Client: How can a small helical binder grip a site that mixes greasy side chains on strands with loops rich in glycine and proline? My target is a bacterial cupin domain-containing protein.

Target sequence: MQQSIHNASAAKHSKNYSTFDSGALAAWVNNSVVLPGLGKVPGKLFLKDLLGFTSCEMSINAMMPGGGMPFHHTHVENEEIYIFIHGRGQVQIDGETLDVREGSIVRVSPDGVRTWRNNGRDTLVYIVIQMRDKSLRQYGLTDGVVVPDKPVVWPG

Starting binder, 66 residues: MTFWEMLEERGPNGFSLEELRQMHKEIEEALQKVESQGVPVSSEQYEQLLESRATVKEAIRDKENQ

The two are predicted to dock like this:
Amino acid sequence: MQQSIHNASAAKHSKNYSTFDSGALAAWVNNSVVLPGLGKVPGKLFLKDLLGFTSCEMSINAMMPGGGMPFHHTHVENEEIYIFIHGRGQVQIDGETLDVREGSIVRVSPDGVRTWRNNGRDTLVYIVIQMRDKSLRQYGLTDGVVVPDKPVVWPG
Amino acid sequence: MTFWEMLEERGPNGFSLEELRQMHKEIEEALQKVESQGVPVSSEQYEQLLESRATVKEAIRDKENQ
């Protein structure tokens, strides 16, 4: 997907990690998705291709007051997690309207019929993560492995 | 310029069949991204995209029947 990235030069890739400094939350409105024949749609940036994610897609989002999705939708396979980090808004799922604000977390299963909007006065800033529903396999006590022959040393 | 604006300016008959087929492909890609990936367009933008698709599909049918 073609995108306009406000702080594109801030991305870094290495063998076992990638980083991206997205800037201040107020700057997230300056990212955009570019759609053929429609141009730039501001306030959304997908991170999977930028950072090389292999297990999920993630977007960072800024929706201006009065913005919203003009339809309900579902997903075929993926669950979604919405993480609200600034502002206020509403999510509607299967006909139930929920208020959201800073610190709200909403998980929506593939079949959940959802839409959302910014009915507040400030920019609604949020993160959406999507991954294949029911795909988590290793999450317990045995996945983390200590590396005892590499002592922790911080520069400085 | 949007697909809707281009179609309004030239009319669908002002495009070749090849141009219309390319436009149709691009409209379908945009709709897929809007509808399945949570890209928040306005109601007006969404309606114009739907209307553009309908106009282009009809124009393609008309030219294929000539």

Consultant: Such a surface offers nonpolar packing and a few hydrogen bonds, so shape matters alongside chemistry. In the starting model, the binder's second and third helices and the loop between them make most of the contacts. Every structure and binding verdict here is computed, not measured. Each variant is compared with the parent sequence, the best design up to that point.

Client: Claim: the V39I variant and the parent sequence bind about equally. True or false?

Consultant: False; the variant is predicted to bind better. In that connecting loop, binder Val39 touches only target Val41. Isoleucine also reaches target Leu35 and Phe46, so its extra carbon probably fills space among these nonpolar strand residues. V39I joins the parent sequence.

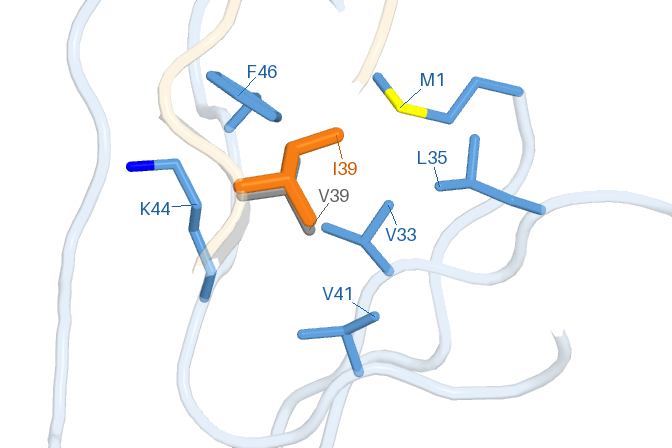
V39I near target Leu35, Val41 and Phe46, with the old side chain gray, the new one orange and target residues blue. Only one of the repeated predictions is pictured each time, with dashes for its possible hydrogen bonds; the description keeps to bonds found in a majority of the models.

Client: Tell me plainly whether I39Y helps or harms binding.

Consultant: It harms predicted binding greatly. Isoleucine nestles against target Leu35, Val41 and Phe46, whereas the tyrosine variant has no reliable placement on the target. A rigid ring tipped with a hydroxyl may fit that greasy space poorly. Ile39 stays.

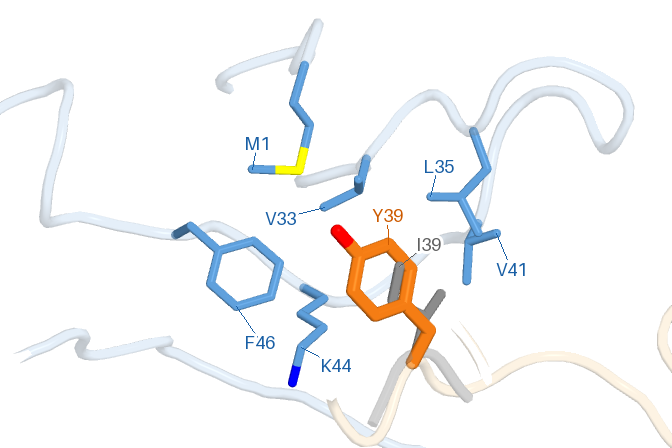
I39Y with target Leu35, Val41 and Phe46.

Client: Would the F3I variant improve our hit?

Consultant: No, it's predicted to be a lateral change. In the binder's first helix, either residue lies against target Gly37 and forms a backbone-to-backbone hydrogen bond with it. That bond needs no aromatic ring, which may explain the tolerance. Phe3 stays.

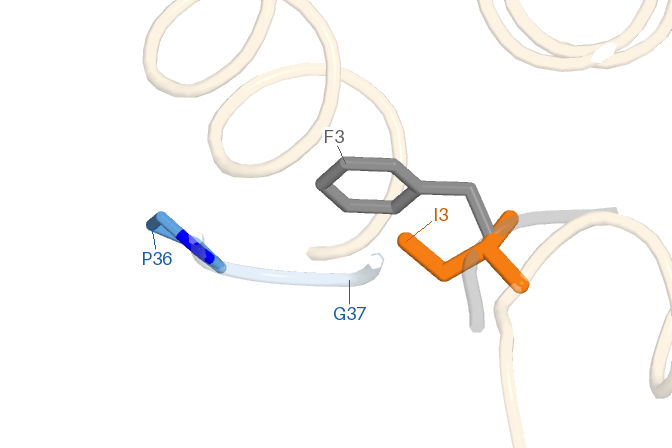
F3I beside target Pro36 and Gly37.

Client: Quick sanity check on I39F: gain, loss, or wash?

Consultant: A large predicted loss. Phenylalanine keeps isoleucine's partners, target Leu35, Val41 and Phe46, and adds Met1 and Val33, while binder Lys33 loses target Leu35. Touching more residues need not mean fitting better. Both aromatics fare badly here, so I suspect ring bulk and shape matter more than tyrosine's hydroxyl. Ile39 remains.

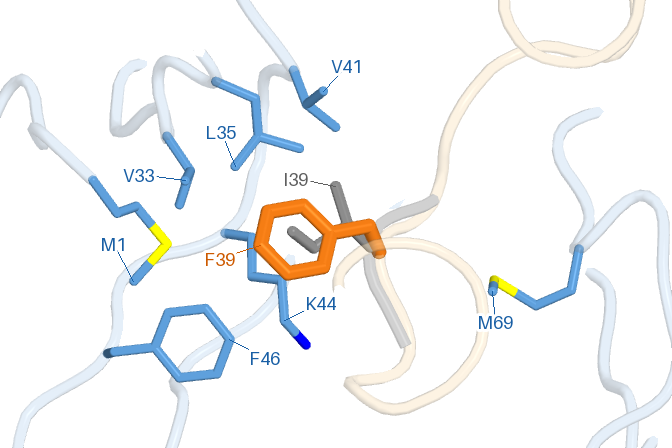
I39F among target Met1, Val33, Leu35, Val41 and Phe46.

Client: True or false: K33F binds about as well as the parent sequence?

Consultant: True, the predictions are about equal. Lys33, in the binder's second helix, rests on target Leu35, and phenylalanine adds target Met1. Elsewhere, hydrogen bonds form to target Gln130 and the Lys40 backbone, but binder Gly38 loses its bond to target Lys44. These changes may cancel, and the swap is left out.

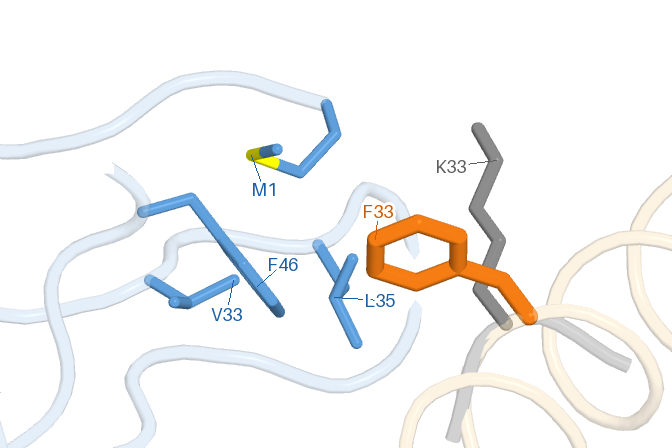
K33F near target Met1 and Leu35.

Client: Does Y46R help or harm?

Consultant: It harms, according to the prediction. Tyr46, in the binder's third helix, covers target Pro70 and Phe71; arginine holds only Phe71. The bond from binder Gly38 to target Lys44 also disappears. A flat ring probably suits this nonpolar loop better than a flexible, charged chain. Tyr46 is kept.

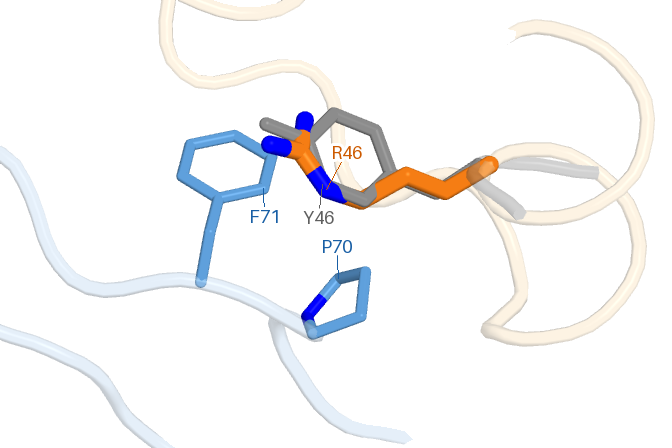
Y46R beside target Pro70 and Phe71.

Client: Would taking V34L together with A54M be an improvement?

Consultant: No, a major predicted setback. In the parent sequence, Val34 in the second helix contacts target Phe71, while Ala54 in the third has no consistent target partner. The variant yields no dependable binding arrangement. Leucine could disturb the fit, or methionine the binder's own packing, but neither can be singled out. Both are dropped.

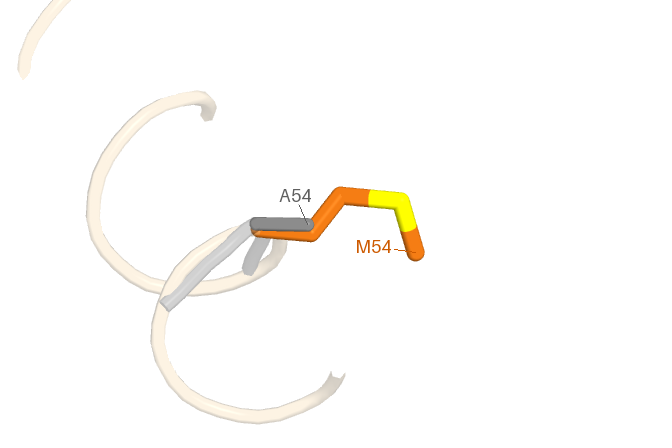
A54M, with the variant laid onto the earlier design's pose and no target residue near enough to draw.

Client: And Q45N: gain, loss, or wash?

Consultant: A predicted wash. Gln45, in the binder's third helix, leans on target Leu38. Asparagine, one carbon shorter, only grazes it. That contact apparently contributes little, and Gln45 stays.

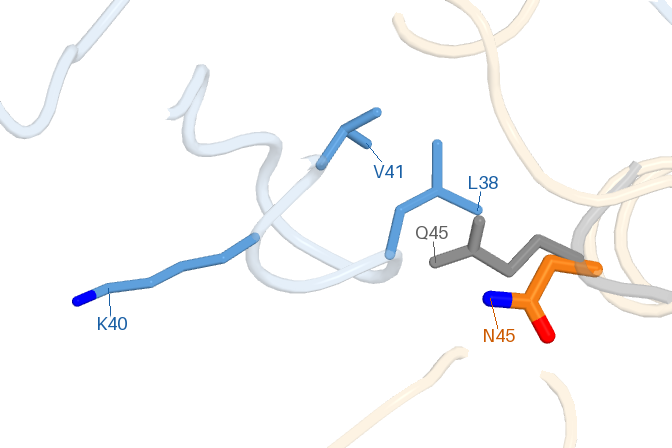
Q45N near target Leu38, Lys40 and Val41.

Client: Claim: the G38V variant matches the parent sequence. True or false?

Consultant: False; it is predicted to bind far worse. Gly38, in the binder's connecting loop, hydrogen-bonds through its backbone to target Lys44. With valine, the complex has no trustworthy arrangement. Glycine takes little room and allows backbone angles that valine resists, so crowding or loop strain is plausible. Gly38 remains.

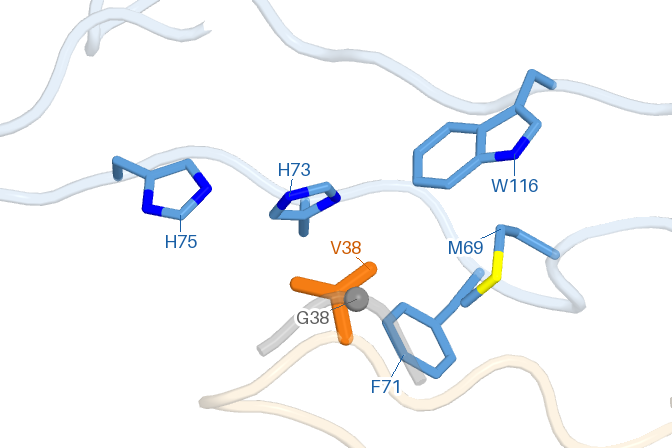
G38V with target Met69, Phe71, His73, His75 and Trp116.

Client: Plainly, does E35P help or harm?

Consultant: It helps in the prediction. Glu35, late in the binder's second helix, touches target Phe71. Proline keeps that contact, adds target His73 and forms a backbone hydrogen bond to it. Binder Ser36 and Gln37 also gain backbone bonds, to target Gln130 and Lys44 respectively. Proline often disrupts helices, but here it may set the backbone in a useful shape while offering a nonpolar ring to the target's aromatics. E35P is carried forward.

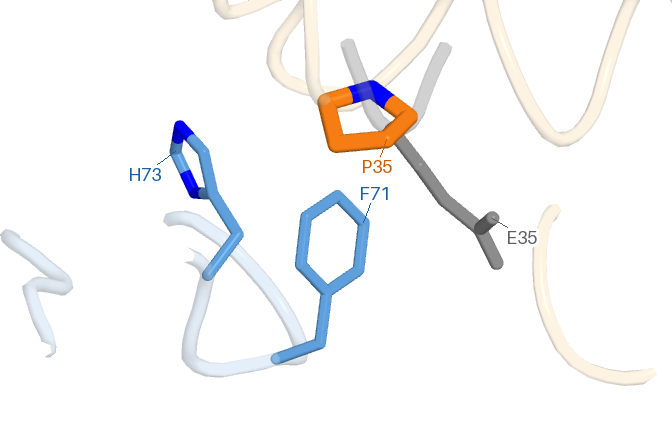
E35P beside target Phe71 and His73.

Client: Would V34I improve on this parent sequence?

Consultant: No, the predicted move is sideways. Isoleucine retains valine's contact with target Phe71 and adds target Leu35, while binder Leu49 loses target Leu38. Both side chains branch close to the backbone, which may preserve the fit, though that doesn't prove leucine caused the earlier double swap's setback. Val34 stays.

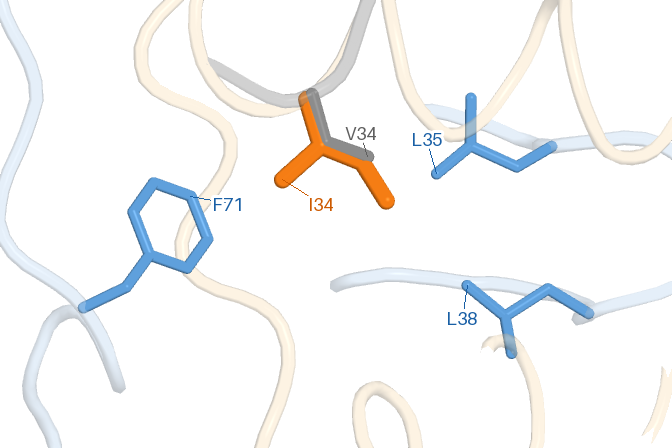
V34I with target Leu35, Leu38 and Phe71.

Client: Quick check on F3H: gain, loss, or wash?

Consultant: A wash, as modelled. Histidine gives up phenylalanine's contact with target Pro36 but keeps the packing and backbone bond with target Gly37. As with isoleucine, the backbone seems to matter more than the side chain. Phe3 is retained.

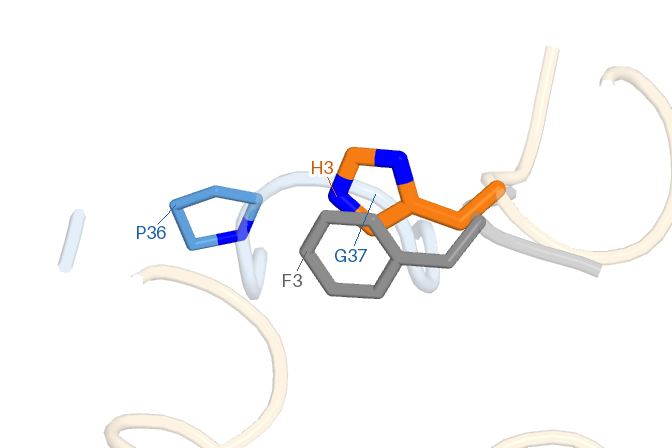
F3H beside target Pro36 and Gly37.

Client: Claim: A30L with Q37M binds about like the parent sequence. True or false?

Consultant: False; the pair is predicted to bind better. Both sit in the binder's second helix. Ala30 has no regular target contact, whereas leucine reaches target Leu35. Methionine keeps Gln37's contacts with target Met1 and Phe46, though the backbone bond to target Lys44 goes. More nonpolar surface against greasy partners is a plausible reason, but the credit can't be divided. Both enter the parent sequence.

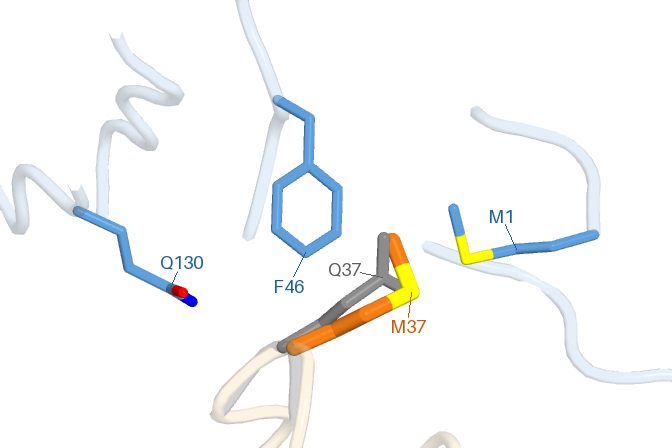
Q37M near target Met1, Phe46 and Gln130.

Client: Does combining K33F and T55V help or harm?

Consultant: Neither, really, by the prediction. Binder Lys33 now just brushes target Met1 and Leu35, and phenylalanine sits more firmly on both. Meanwhile, binder Met37 loses target Met1 and meets target Glu57. Position 55, in the third helix, makes no lasting target contact as threonine or valine. Neither swap is adopted.

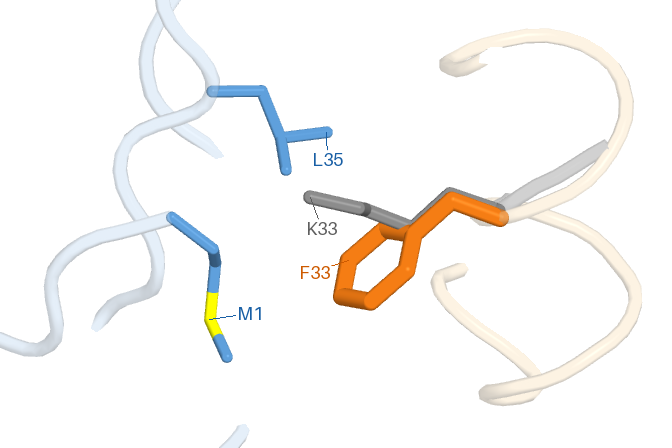
K33F, from the variant that also carries T55V, with target Met1 and Leu35.

Client: Would K33F alone improve the current parent sequence?

Consultant: No, it's a predicted lateral change. Phenylalanine again turns lysine's light touch on target Met1 and Leu35 into packing, and binder Met37 again loses Met1. The two binder residues may compete for that partner. The similar result also suggests T55V does little. Lys33 stays.

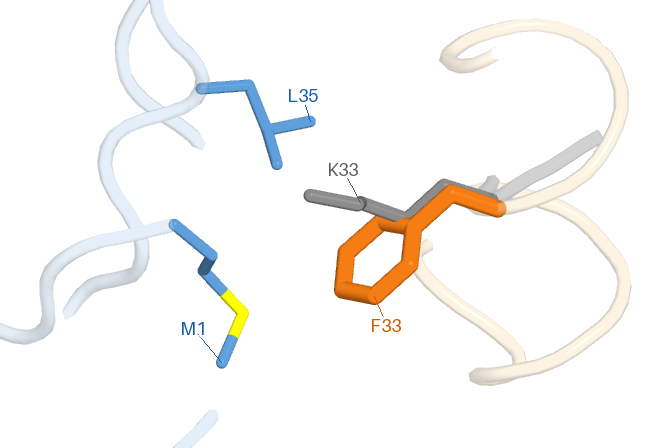
K33F alone, beside target Met1 and Leu35.

Client: Sanity check on M37R: gain, loss, or wash?

Consultant: A computed wash. Methionine contacts target Met1 and Phe46. Arginine keeps Phe46, loses Met1 and forms a salt bridge with target Glu57. Its long carbon stem can still pack, and the charge pairing may offset the lost contact. Met37 stays.

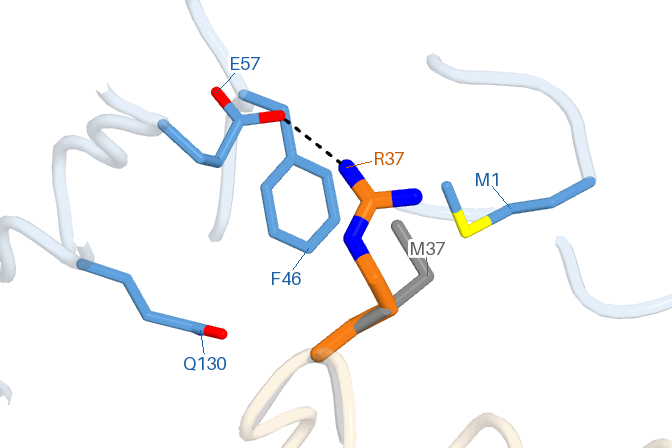
M37R among target Met1, Phe46, Glu57 and Gln130.

Client: True or false: S36T with Y46F binds about as well as the parent sequence?

Consultant: True, they're predicted to be about equal. In the binder's second helix, threonine preserves Ser36's backbone bond to target Gln130. Phenylalanine covers target Pro70 and Phe71 as binder Tyr46 does. Considering the arginine result too, the ring seems important and the hydroxyl dispensable. Neither swap is kept.

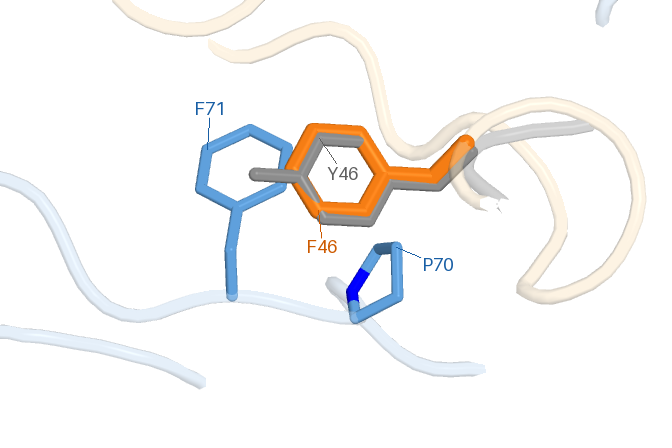
Y46F, from the variant that also carries S36T, beside target Pro70 and Phe71.

Client: Which design comes out best overall?

Consultant: The one carrying A30L, E35P, Q37M and V39I. It is predicted to bind far better than the start, and its interface is modelled with confidence.

Final binder: MTFWEMLEERGPNGFSLEELRQMHKEIEELLQKVPSMGIPVSSEQYEQLLESRATVKEAIRDKENQ

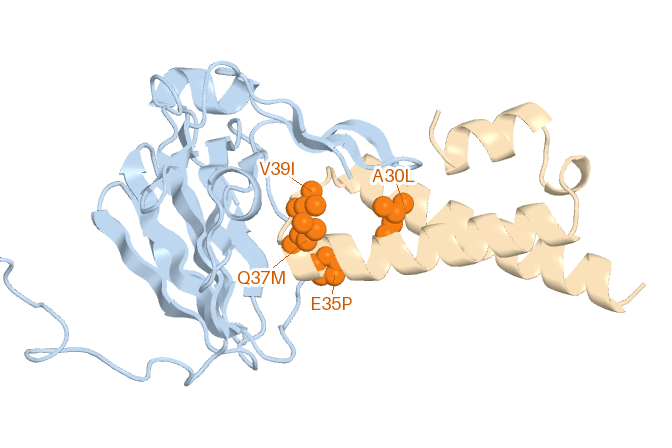
The whole final complex, with the target pale blue, the binder pale orange and side chains that differ from the start as orange spheres.

Client: So what does this target want from a binder?

Consultant: The predictions favor closely fitted nonpolar side chains around the end of the binder's second helix and the following loop. Binder position 39 does best with isoleucine, against target Leu35, Val41 and Phe46. Binder Leu30 and Met37, favored as a pair, extend that packing over target Leu35, Met1 and Phe46, though arginine serves about equally at 37.

Against the target's Pro70 to His73 stretch, the predictions favor proline at binder position 35, valine or isoleucine at 34, and an aromatic ring at 46. Backbone hydrogen bonds complete the interface, linking binder Phe3, Pro35, Ser36 and Gly38 to target Gly37, His73, Gln130 and Lys44 respectively. Binder positions 3, 33 and 45 tolerate the alternatives tried, without predicted benefit.

The swaps to avoid, on these predictions, are aromatic rings at binder position 39, valine in place of Gly38, arginine at 46, and V34L combined with A54M.